# Substitutions in a minibinder against a cyanobacterial L,D-transpeptidase

The surface covered by this binder was formed mostly by strands of an L,D-transpeptidase from Cyanophyceae. It offered a stretch of largely nonpolar side chains, with a lysine at one end and acidic and polar residues at the other.

Target sequence: MARAIYTLKQSDQRWIQVDLSEQNLIAWEGNKPVYAVTISSGKRSTPTLVGTFKVQTKHRKTRMRGPGYNVPNVPHTMYYYRGYAIHGAYWHKKFGTPVSHGCVNVAPNHAKWIFEWASVGTPVIVKK

Starting sequence of the 85-residue minibinder: DDEDEEEKLKEIGKMAEKEFKGEFKTKFQFKVVLKVLMKYAKKLKLDKTHVRAALNLLVAKTENLKDKKDIEKMVDKVVDKLFLQ

Co-folded model of the target and the binder:
Amino acid sequence: MARAIYTLKQSDQRWIQVDLSEQNLIAWEGNKPVYAVTISSGKRSTPTLVGTFKVQTKHRKTRMRGPGYNVPNVPHTMYYYRGYAIHGAYWHKKFGTPVSHGCVNVAPNHAKWIFEWASVGTPVIVKK
Amino acid sequence: DDEDEEEKLKEIGKMAEKEFKGEFKTKFQFKVVLKVLMKYAKKLKLDKTHVRAALNLLVAKTENLKDKKDIEKMVDKVVDKLFLQ
């Protein structure tokens, strides 16, 4: 992981860093932080996975279903690994506290910015 | 170059007042945050994009802080995370 971050910071690439301990998302262009926001990641029982990923698909609005949830019109959703996504969350305001089922919840206005800035293939680094 | 830098810092300050003064829970929090952050902006040659990113985090991170010292330490921490690591 540290080598991947080092390589990305030496590049001109856009990449996303999710810091689970700080509950932050930072949008980077190489070593320049161009956007930063407090997020809500997965609660202890349904943790957000640590790892190196990339944006796989993007949806302006989508329905999200899983064990114990069925949420319509989830805005600005970017899947990066299986059912894990960075997305807008209009149904709560607990940003800074890990309360999700494993996805990275972002306030809707911030989710829009990140969605419009990122592309399919944008690296997503999730660290502790 | 000094004149360009000073003009950039003035524009950063205007942006911060316009976009963030009302976002902090208290005027005191904003005043302390902005004072410390603008010192870093001058020292590290930060631009509007850098300062906006820091302010976004600091709104949330200072929400429950009342003490000048604690607010200043939080600005130091955010600056370190974003710009010095």
């Amino acid at each position: 992981m540290a080598r991947a971050i080092y390589t990305l910071k030496q590049s001109d690439q856009r990449w996303i860093q999710v810091d689970l301990s700080e509950q932050n998302l930072i949008a980077w262009e190489g070593n320049k932080p161009v956007y930063a926001v407090t997020i809500s990641s997965g609660k202890r029982s349904t943790p957000t996975l640590v790892g190196t990923f990339k944006v796989q698909t993007k949806h302006r609005k989508t329905r999200m279903r899983g064990p114990g949830y069925n949420v319509p019109n989830v805005p600005h959703t970017m899947y990066y690994y299986r059912g894990y996504a960075i997305h807008g969350a209009y149904w709560h305001k607990k940003f800074g506290t890990p309360v999700s089922h494993g996805c990275v919840n972002v306030a809707p206005n911030h989710a829009k910015w990140i969605f419009e800035w990122a592309s399919v293939g944008t690296p997503v680094i999730v660290k502790k | 170059d000094d004149e360009d830098e000073e003009e950039k810092l003035k524009e950063i300050g205007k942006m911060a007042e316009k976009e963030f003064k009302g976002e902090f829970k208290t005027k005191f929090q904003f005043k302390v945050v902005l004072k410390v952050l603008m010192k870093y902006a001058k020292k590290l040659k930060l631009d509007k994009t850098h300062v906006r990113a820091a302010l976004n985090l600091l709104v949330a991170k200072t929400e429950n802080l009342k003490d000048k010292k604690d607010i200043e330490k939080m600005v130091d921490k955010v600056v370190d995370k974003l710009f010095l690591q």

All structures and effects described here came from computation, not from experiment.

In the starting model, binder helix 3 lay along the target strand running from K32 to T38 and also reached target E22 and N24. Binder helix 4 met target I26 and P33 with nonpolar side chains, and target D19 and E22 with lysines. Each variant carried one substitution in the binder and was compared with the parent sequence, meaning the best design up to that point. A substitution was carried forward only if it improved predicted binding.

## Helix 3 and the supporting fold

A60T replaced an alanine in helix 3 that rested against target T38. Following this substitution, the target was predicted to be bound better than by the starting design, and T60 became part of the parent sequence. The threonine still lay against T38, while binder K61 lost its salt bridge to target E22. The larger side chain may have fitted T38 more closely, although the contacts alone did not explain the gain.

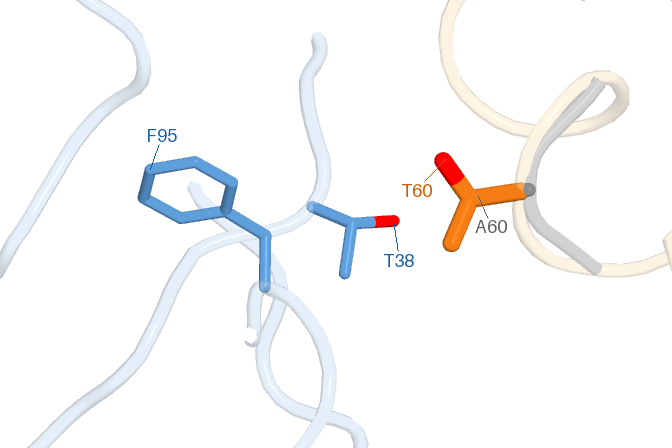
Binder substitution A60T near target T38 and F95, with the old side chain in gray, the new one in orange and target residues in blue. Each close-up shows one of several predicted models, with close polar atoms joined by dashes; some don't hold up in repeat predictions, and the text doesn't count them.

L34N put a polar amide in place of a leucine in binder helix 2 that had no lasting contact with the target. The variant was modelled as about as good a binder as the parent sequence, which was therefore retained. The asparagine did not engage the target either, probably explaining why the change in chemistry mattered so little.

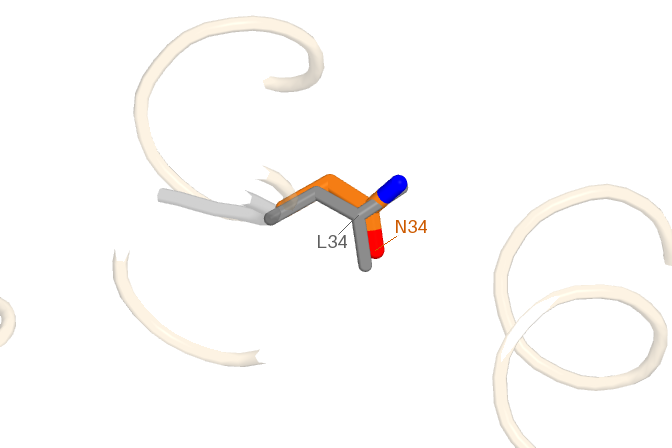
Binder substitution L34N, with no target residue near enough to be drawn.

L57M exchanged a branched leucine, seated against target N24, A36 and V37, for a longer, unbranched methionine. When binding was assessed, the variant was predicted to bind far less strongly than the parent sequence. Methionine kept N24 and A36 but lost V37, and a new contact between binder L82 and target A36 did not compensate. Since both side chains are nonpolar, the result suggested that shape mattered here as well as hydrophobicity.

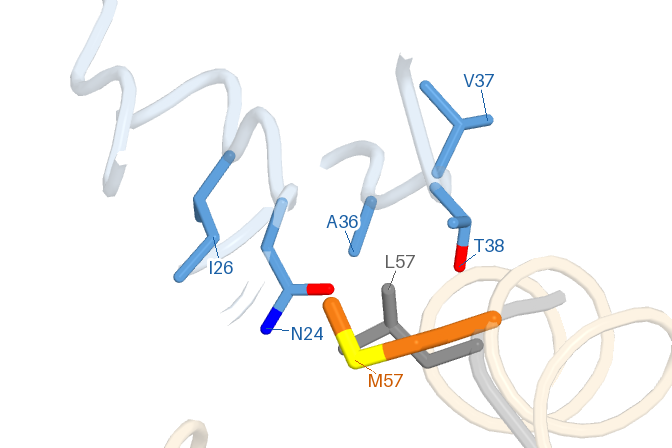
Binder substitution L57M among target N24, I26, A36, V37 and T38.

L57S placed a small, polar serine at the same site over target N24, A36 and V37. Following this change, the target was expected to be bound far worse than by the parent sequence. The binder could no longer be placed on the target with confidence, so no new contacts could be assigned. Removing most of the leucine side chain probably deprived helix 3 of an anchor.

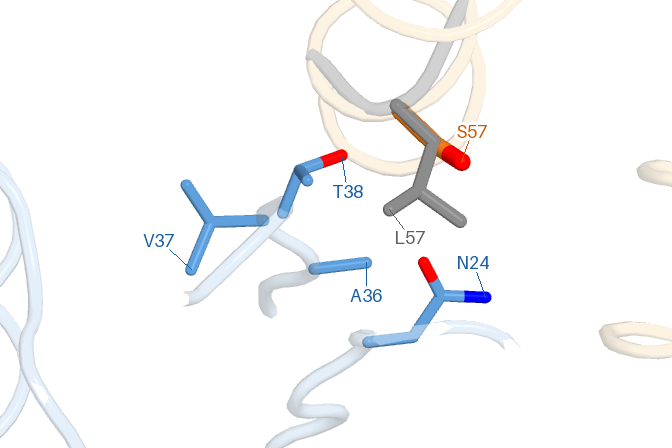
The L57S variant laid onto the pose of the parent sequence, beside target N24, A36, V37 and T38.

## Helix 3 near target K32 to Y35, and the binder loops

T49M lengthened a helix 3 residue that touched target K32 and V34. In the model, this variant was a worse binder than the parent sequence. Methionine held on to V34 but not K32, while binder N56 gained a hydrogen bond to the backbone of target A36. The short, branched threonine seemed better shaped to meet both neighbours at once.

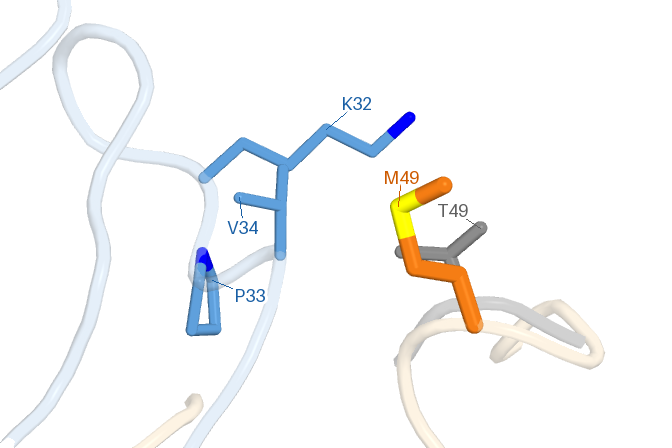
Binder substitution T49M beside target K32, P33 and V34.

A53I introduced a bulky, branched side chain where an alanine had faced target Y35. The variant was computed to bind much less strongly than the parent sequence. Isoleucine reached target P33 and V34 as well as Y35, but binder T49 lost V34 and binder H50 lost P33. The added bulk probably propped the helix away from the strand, so that one residue gained contacts at its neighbours' expense.

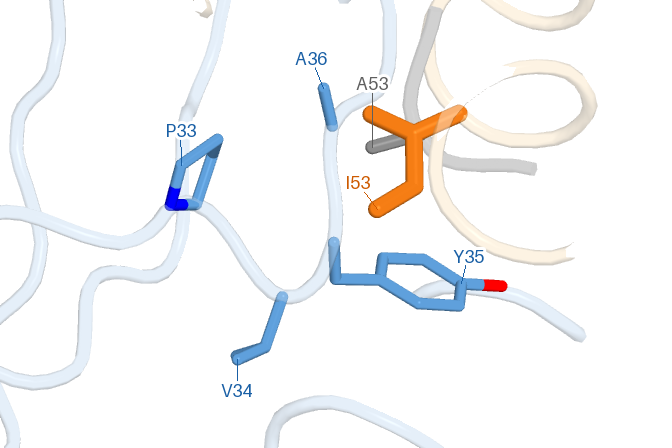
Binder substitution A53I against target P33, V34, Y35 and A36.

T49N exchanged the threonine lying against target K32 and V34 for asparagine. With this substitution, the target was predicted to be bound far worse than by the parent sequence. Asparagine made no stable contact, and binder H50 lost target P33. Binder N56 bonded to the target A36 backbone and binder K61 regained its salt bridge to target E22, but these did not offset the losses. Together with T49M, this suggested that position 49 needed nonpolar contact, which methionine partly supplied and asparagine did not.

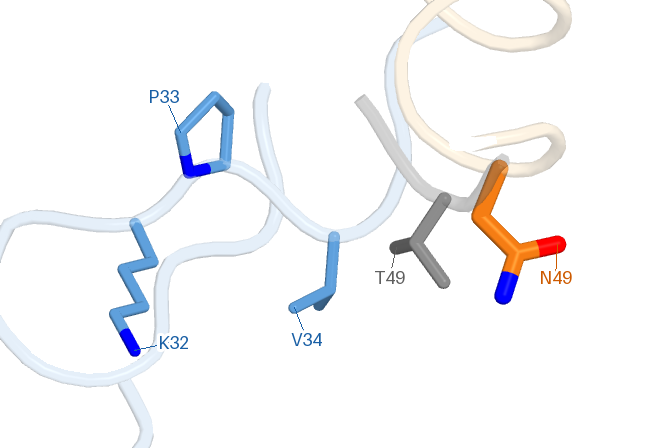
Binder substitution T49N beside target K32, P33 and V34.

K25P replaced a lysine in a binder loop that made no persistent contact with the target. The variant was predicted to be roughly as good a binder as the parent sequence and was not carried forward. Proline likewise stayed clear of the target, and the loop apparently tolerated both a stiffer backbone and the loss of a charge.

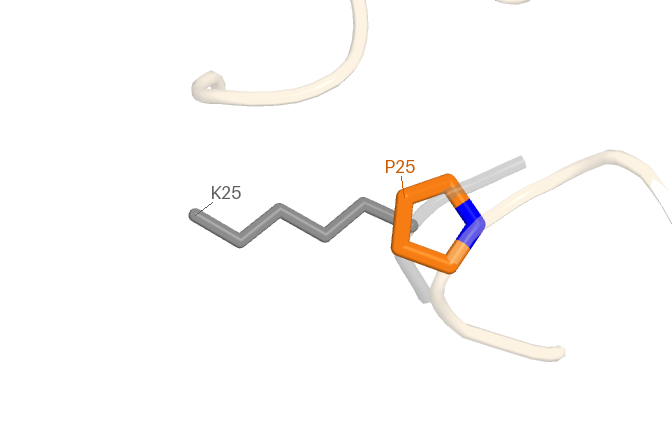
Binder substitution K25P, with no target residue within drawing range.

D47S removed the negative charge from a loop residue that formed a salt bridge with target K32. On assessment, the variant was expected to bind less strongly than the parent sequence. Serine found no lasting partner on the target. Being short and neutral, it presumably could not replace the attraction between a carboxylate and the lysine.

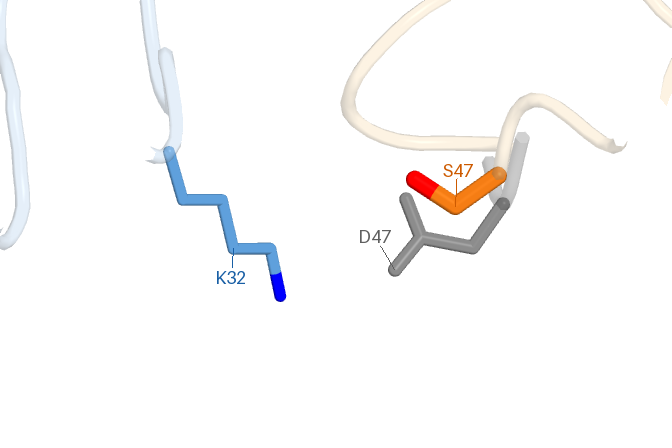
Binder substitution D47S near target K32.

## Helix 3 near target E22, N24 and Y35 to T38

K61R altered a lysine that donated hydrogen bonds to target N24 and to the backbone of target E22. Following the substitution, the target was predicted to be bound worse than by the parent sequence. Arginine preserved the backbone bond but lost the one to N24. The charge was unchanged, so the likely cause was geometry: the broad, flat end of arginine may have suited the site less well than the compact amino group of lysine.

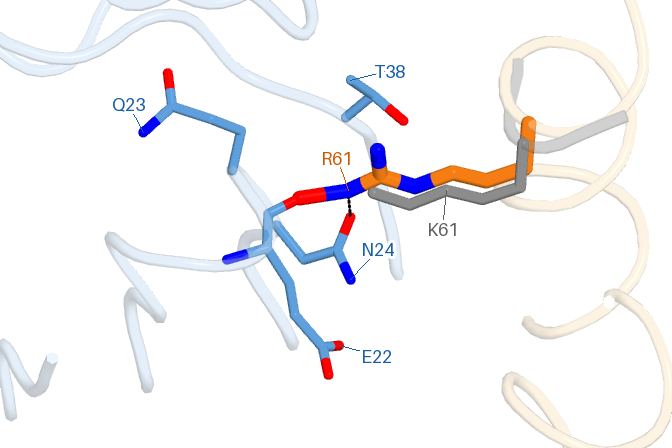
Binder substitution K61R near target E22, Q23, N24 and T38.

L57P put proline in place of the leucine that covered target N24, A36 and V37. This variant was modelled as a far worse binder than the parent sequence. Proline kept A36 and V37 and gained a backbone hydrogen bond with target T38, and binder N56 bonded to the A36 backbone, but the N24 contact disappeared. Proline probably filled the site poorly and, lacking the amide hydrogen used in helical bonding, may also have distorted helix 3.

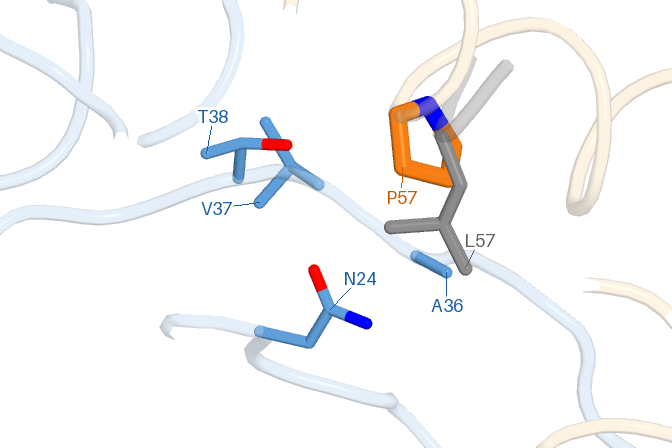
Binder substitution L57P among target N24, A36, V37 and T38.

N56Y enlarged an asparagine that only grazed target Y35, A36 and H110. The variant was computed to bind less strongly than the parent sequence. Tyrosine settled against Y35 and H110, so the contacts offered no clear reason for the decline.

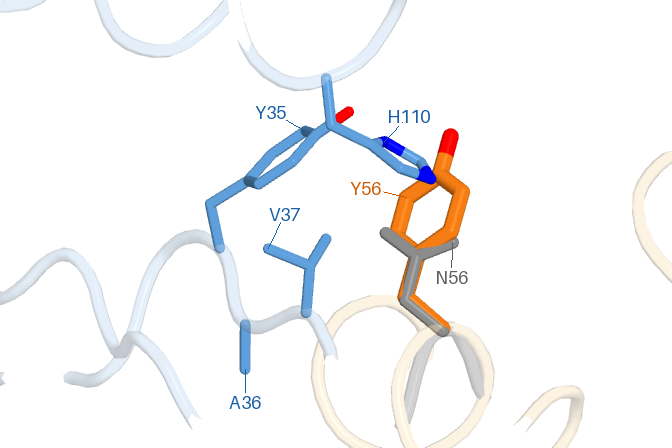
Binder substitution N56Y near target Y35, A36, V37 and H110.

## Helix 4 and its nonpolar and acidic partners

L82F introduced an aromatic ring at a helix 4 position where leucine touched target I26 and P33. Following this change, the target was expected to be bound far worse than by the parent sequence. Phenylalanine kept both partners and added target A36, while binder N56 bonded to the A36 backbone. These gains did not account for the outcome; the rigid ring may have been too bulky to sit comfortably.

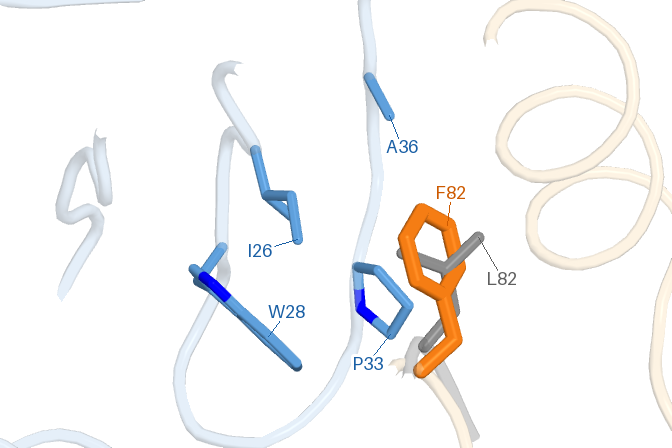
Binder substitution L82F among target I26, W28, P33 and A36.

L82M replaced the same leucine, over target I26 and P33, with methionine. The variant was predicted to be a better binder than the parent sequence, and M82 was carried forward alongside T60. Methionine gave up I26 and lay against target P33 and A36. Elsewhere, binder N56 bonded to the A36 backbone, binder L57 reached target T38, and binder Q85 formed a backbone hydrogen bond with target K9. The A36 contacts had also appeared with phenylalanine, so they could not alone explain the improvement. More plausibly, the flexible methionine let the wider interface settle in a way that the ring did not.

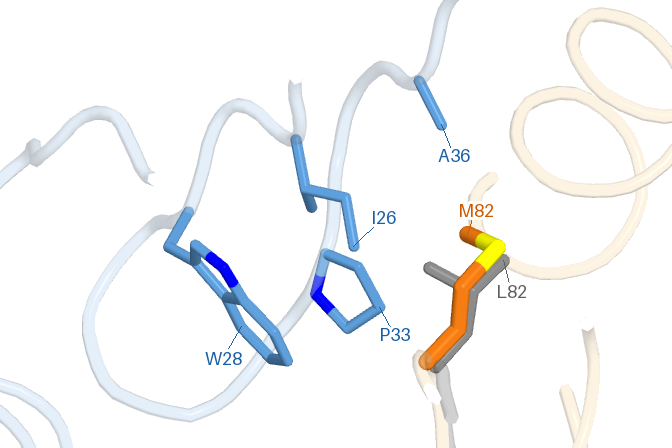
Binder substitution L82M among target I26, W28, P33 and A36.

K81Q neutralized a lysine that leaned on target E22 and lay near the like charge of target K127. When assessed, the variant was predicted to bind about as strongly as the parent sequence, so the lysine stayed. Glutamine remained against E22 and formed hydrogen bonds to it and to target N24, but binder K61 lost its own bond to N24. The gains and the loss may have cancelled.

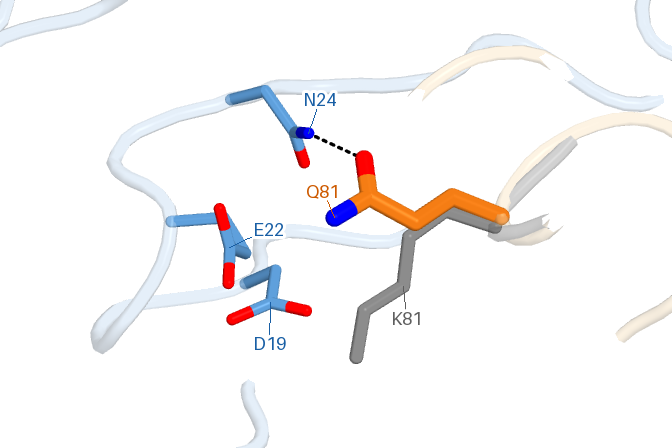
Binder substitution K81Q near target D19, E22 and N24.

## Helices 3 and 4 across the strand surface

L57S was next made in the parent sequence containing M82, where the leucine touched target T38 as well as N24, A36 and V37. Following the substitution, the target was again predicted to be bound far worse than by the parent sequence. No reliable arrangement of the complex emerged. The improvement in helix 4 had apparently not reduced the dependence on this leucine.

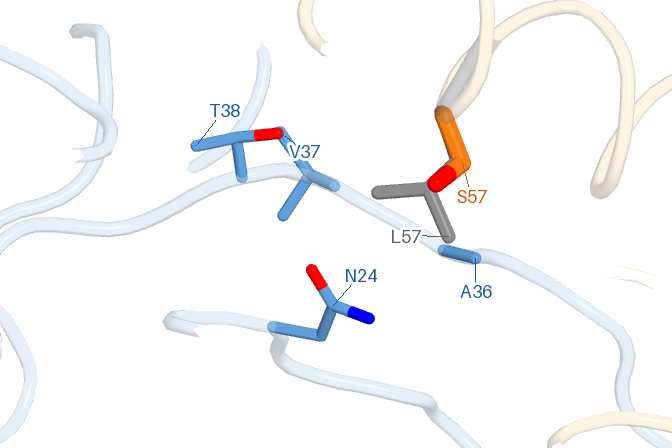
The L57S variant superimposed on the pose of its parent sequence, with target N24, A36, V37 and T38.

F83Y added a hydroxyl group to a helix 4 ring that rested on target P33. In the model, the variant was a worse binder than the parent sequence. Tyrosine still touched P33, and binder K61 regained its salt bridge to target E22, so the contacts left the decline unexplained. One possibility was a cost for placing the hydroxyl in nonpolar surroundings.

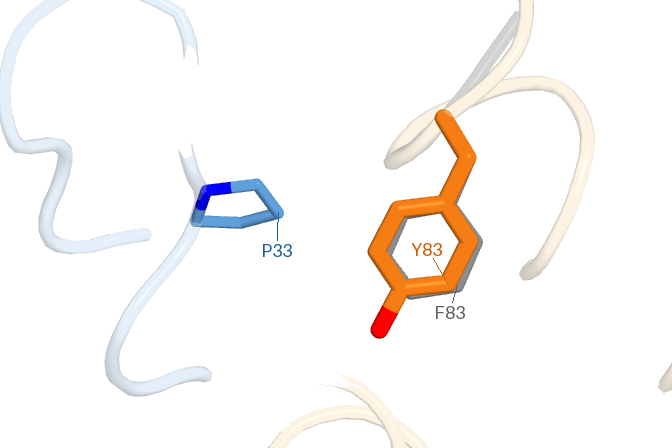
Binder substitution F83Y beside target P33.

L57Y placed a large aromatic side chain where leucine met target N24, A36, V37 and T38. The variant was computed to bind far less strongly than the parent sequence. Tyrosine retained all these partners and added a hydrogen bond to N24, and binder A53 gained target V34. However, binder K61 lost its hydrogen bonds to target N24 and the target E22 backbone, and binder K77 lost its salt bridge to E22. The ring seemed to have crowded out the adjoining polar network.

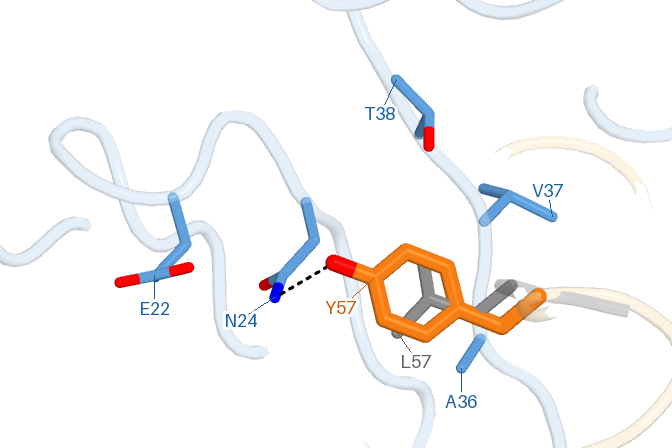
Binder substitution L57Y among target E22, N24, A36, V37 and T38.

H50E introduced a negative charge in helix 3, where histidine had touched target K32 and P33. Following this substitution, the target was predicted to be bound better than by the parent sequence, and E50 was kept. Glutamate lay against K32 alone, while binder K61 recovered its salt bridge to target E22 and lost its hydrogen bond to target N24. General attraction to the positive K32 was a plausible reason for the gain, although E50 formed no salt bridge in the model.

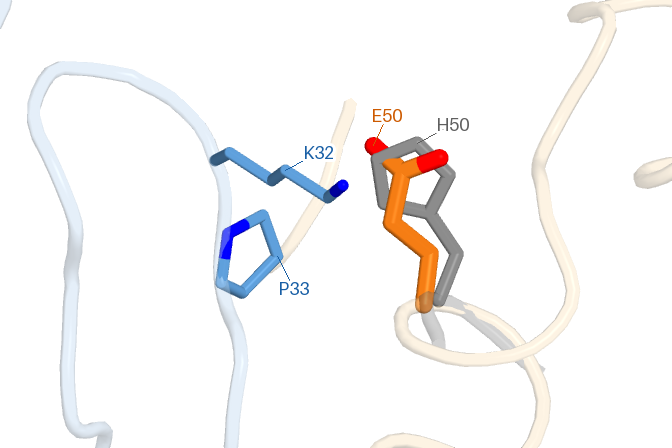
Binder substitution H50E beside target K32 and P33.

## The interface as a whole

The best design of the series combined A60T, L82M and H50E. It was predicted to bind far better than the starting design, and its interface was modelled with confidence.

Final sequence: DDEDEEEKLKEIGKMAEKEFKGEFKTKFQFKVVLKVLMKYAKKLKLDKTEVRAALNLLVTKTENLKDKKDIEKMVDKVVDKMFLQ

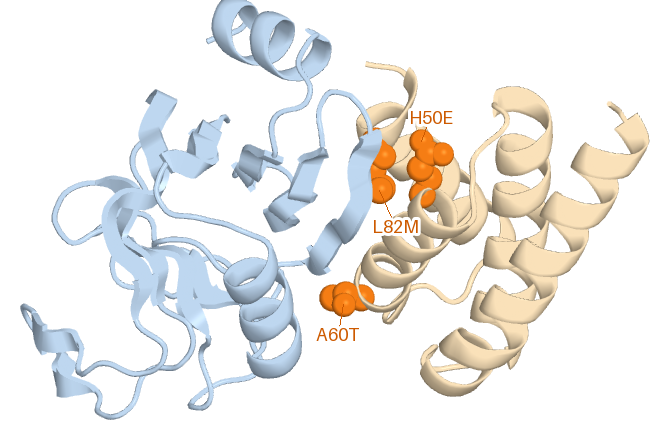
The final complex, with the target in pale blue, the binder in pale orange and the side chains changed by H50E, A60T and L82M as orange spheres.

The predictions favored a binder whose helix 3 fitted closely along the target strand. Binder position 57 called for leucine over target N24, A36 and V37, since methionine, serine, proline and tyrosine all carried large penalties. A small alanine suited binder position 53 opposite target Y35, and threonine suited both position 49, against target K32 and V34, and position 60, against target T38. In helix 4, the preferred pair over target P33 was a flexible methionine at 82 and phenylalanine at 83.

Around this nonpolar centre, the predictions favored complementary charges: acidic binder residues at 47 and 50 near target K32, and lysine at 61 near target E22. Binder K77 also paired with E22, though it was never varied, and asparagine at binder position 56 supplied a hydrogen bond to the target backbone. The substitutions tried at binder positions 25, 34 and 81 made little difference.

The changes to avoid in the binder were aromatic rings at 56, 57 or 82, added bulk at 53, methionine or asparagine at 49, loss of the charge at 47, and even the conservative K61R and F83Y. On this surface, predicted binding appeared to depend less on adding contacts than on side chains that fitted without disturbing their neighbours.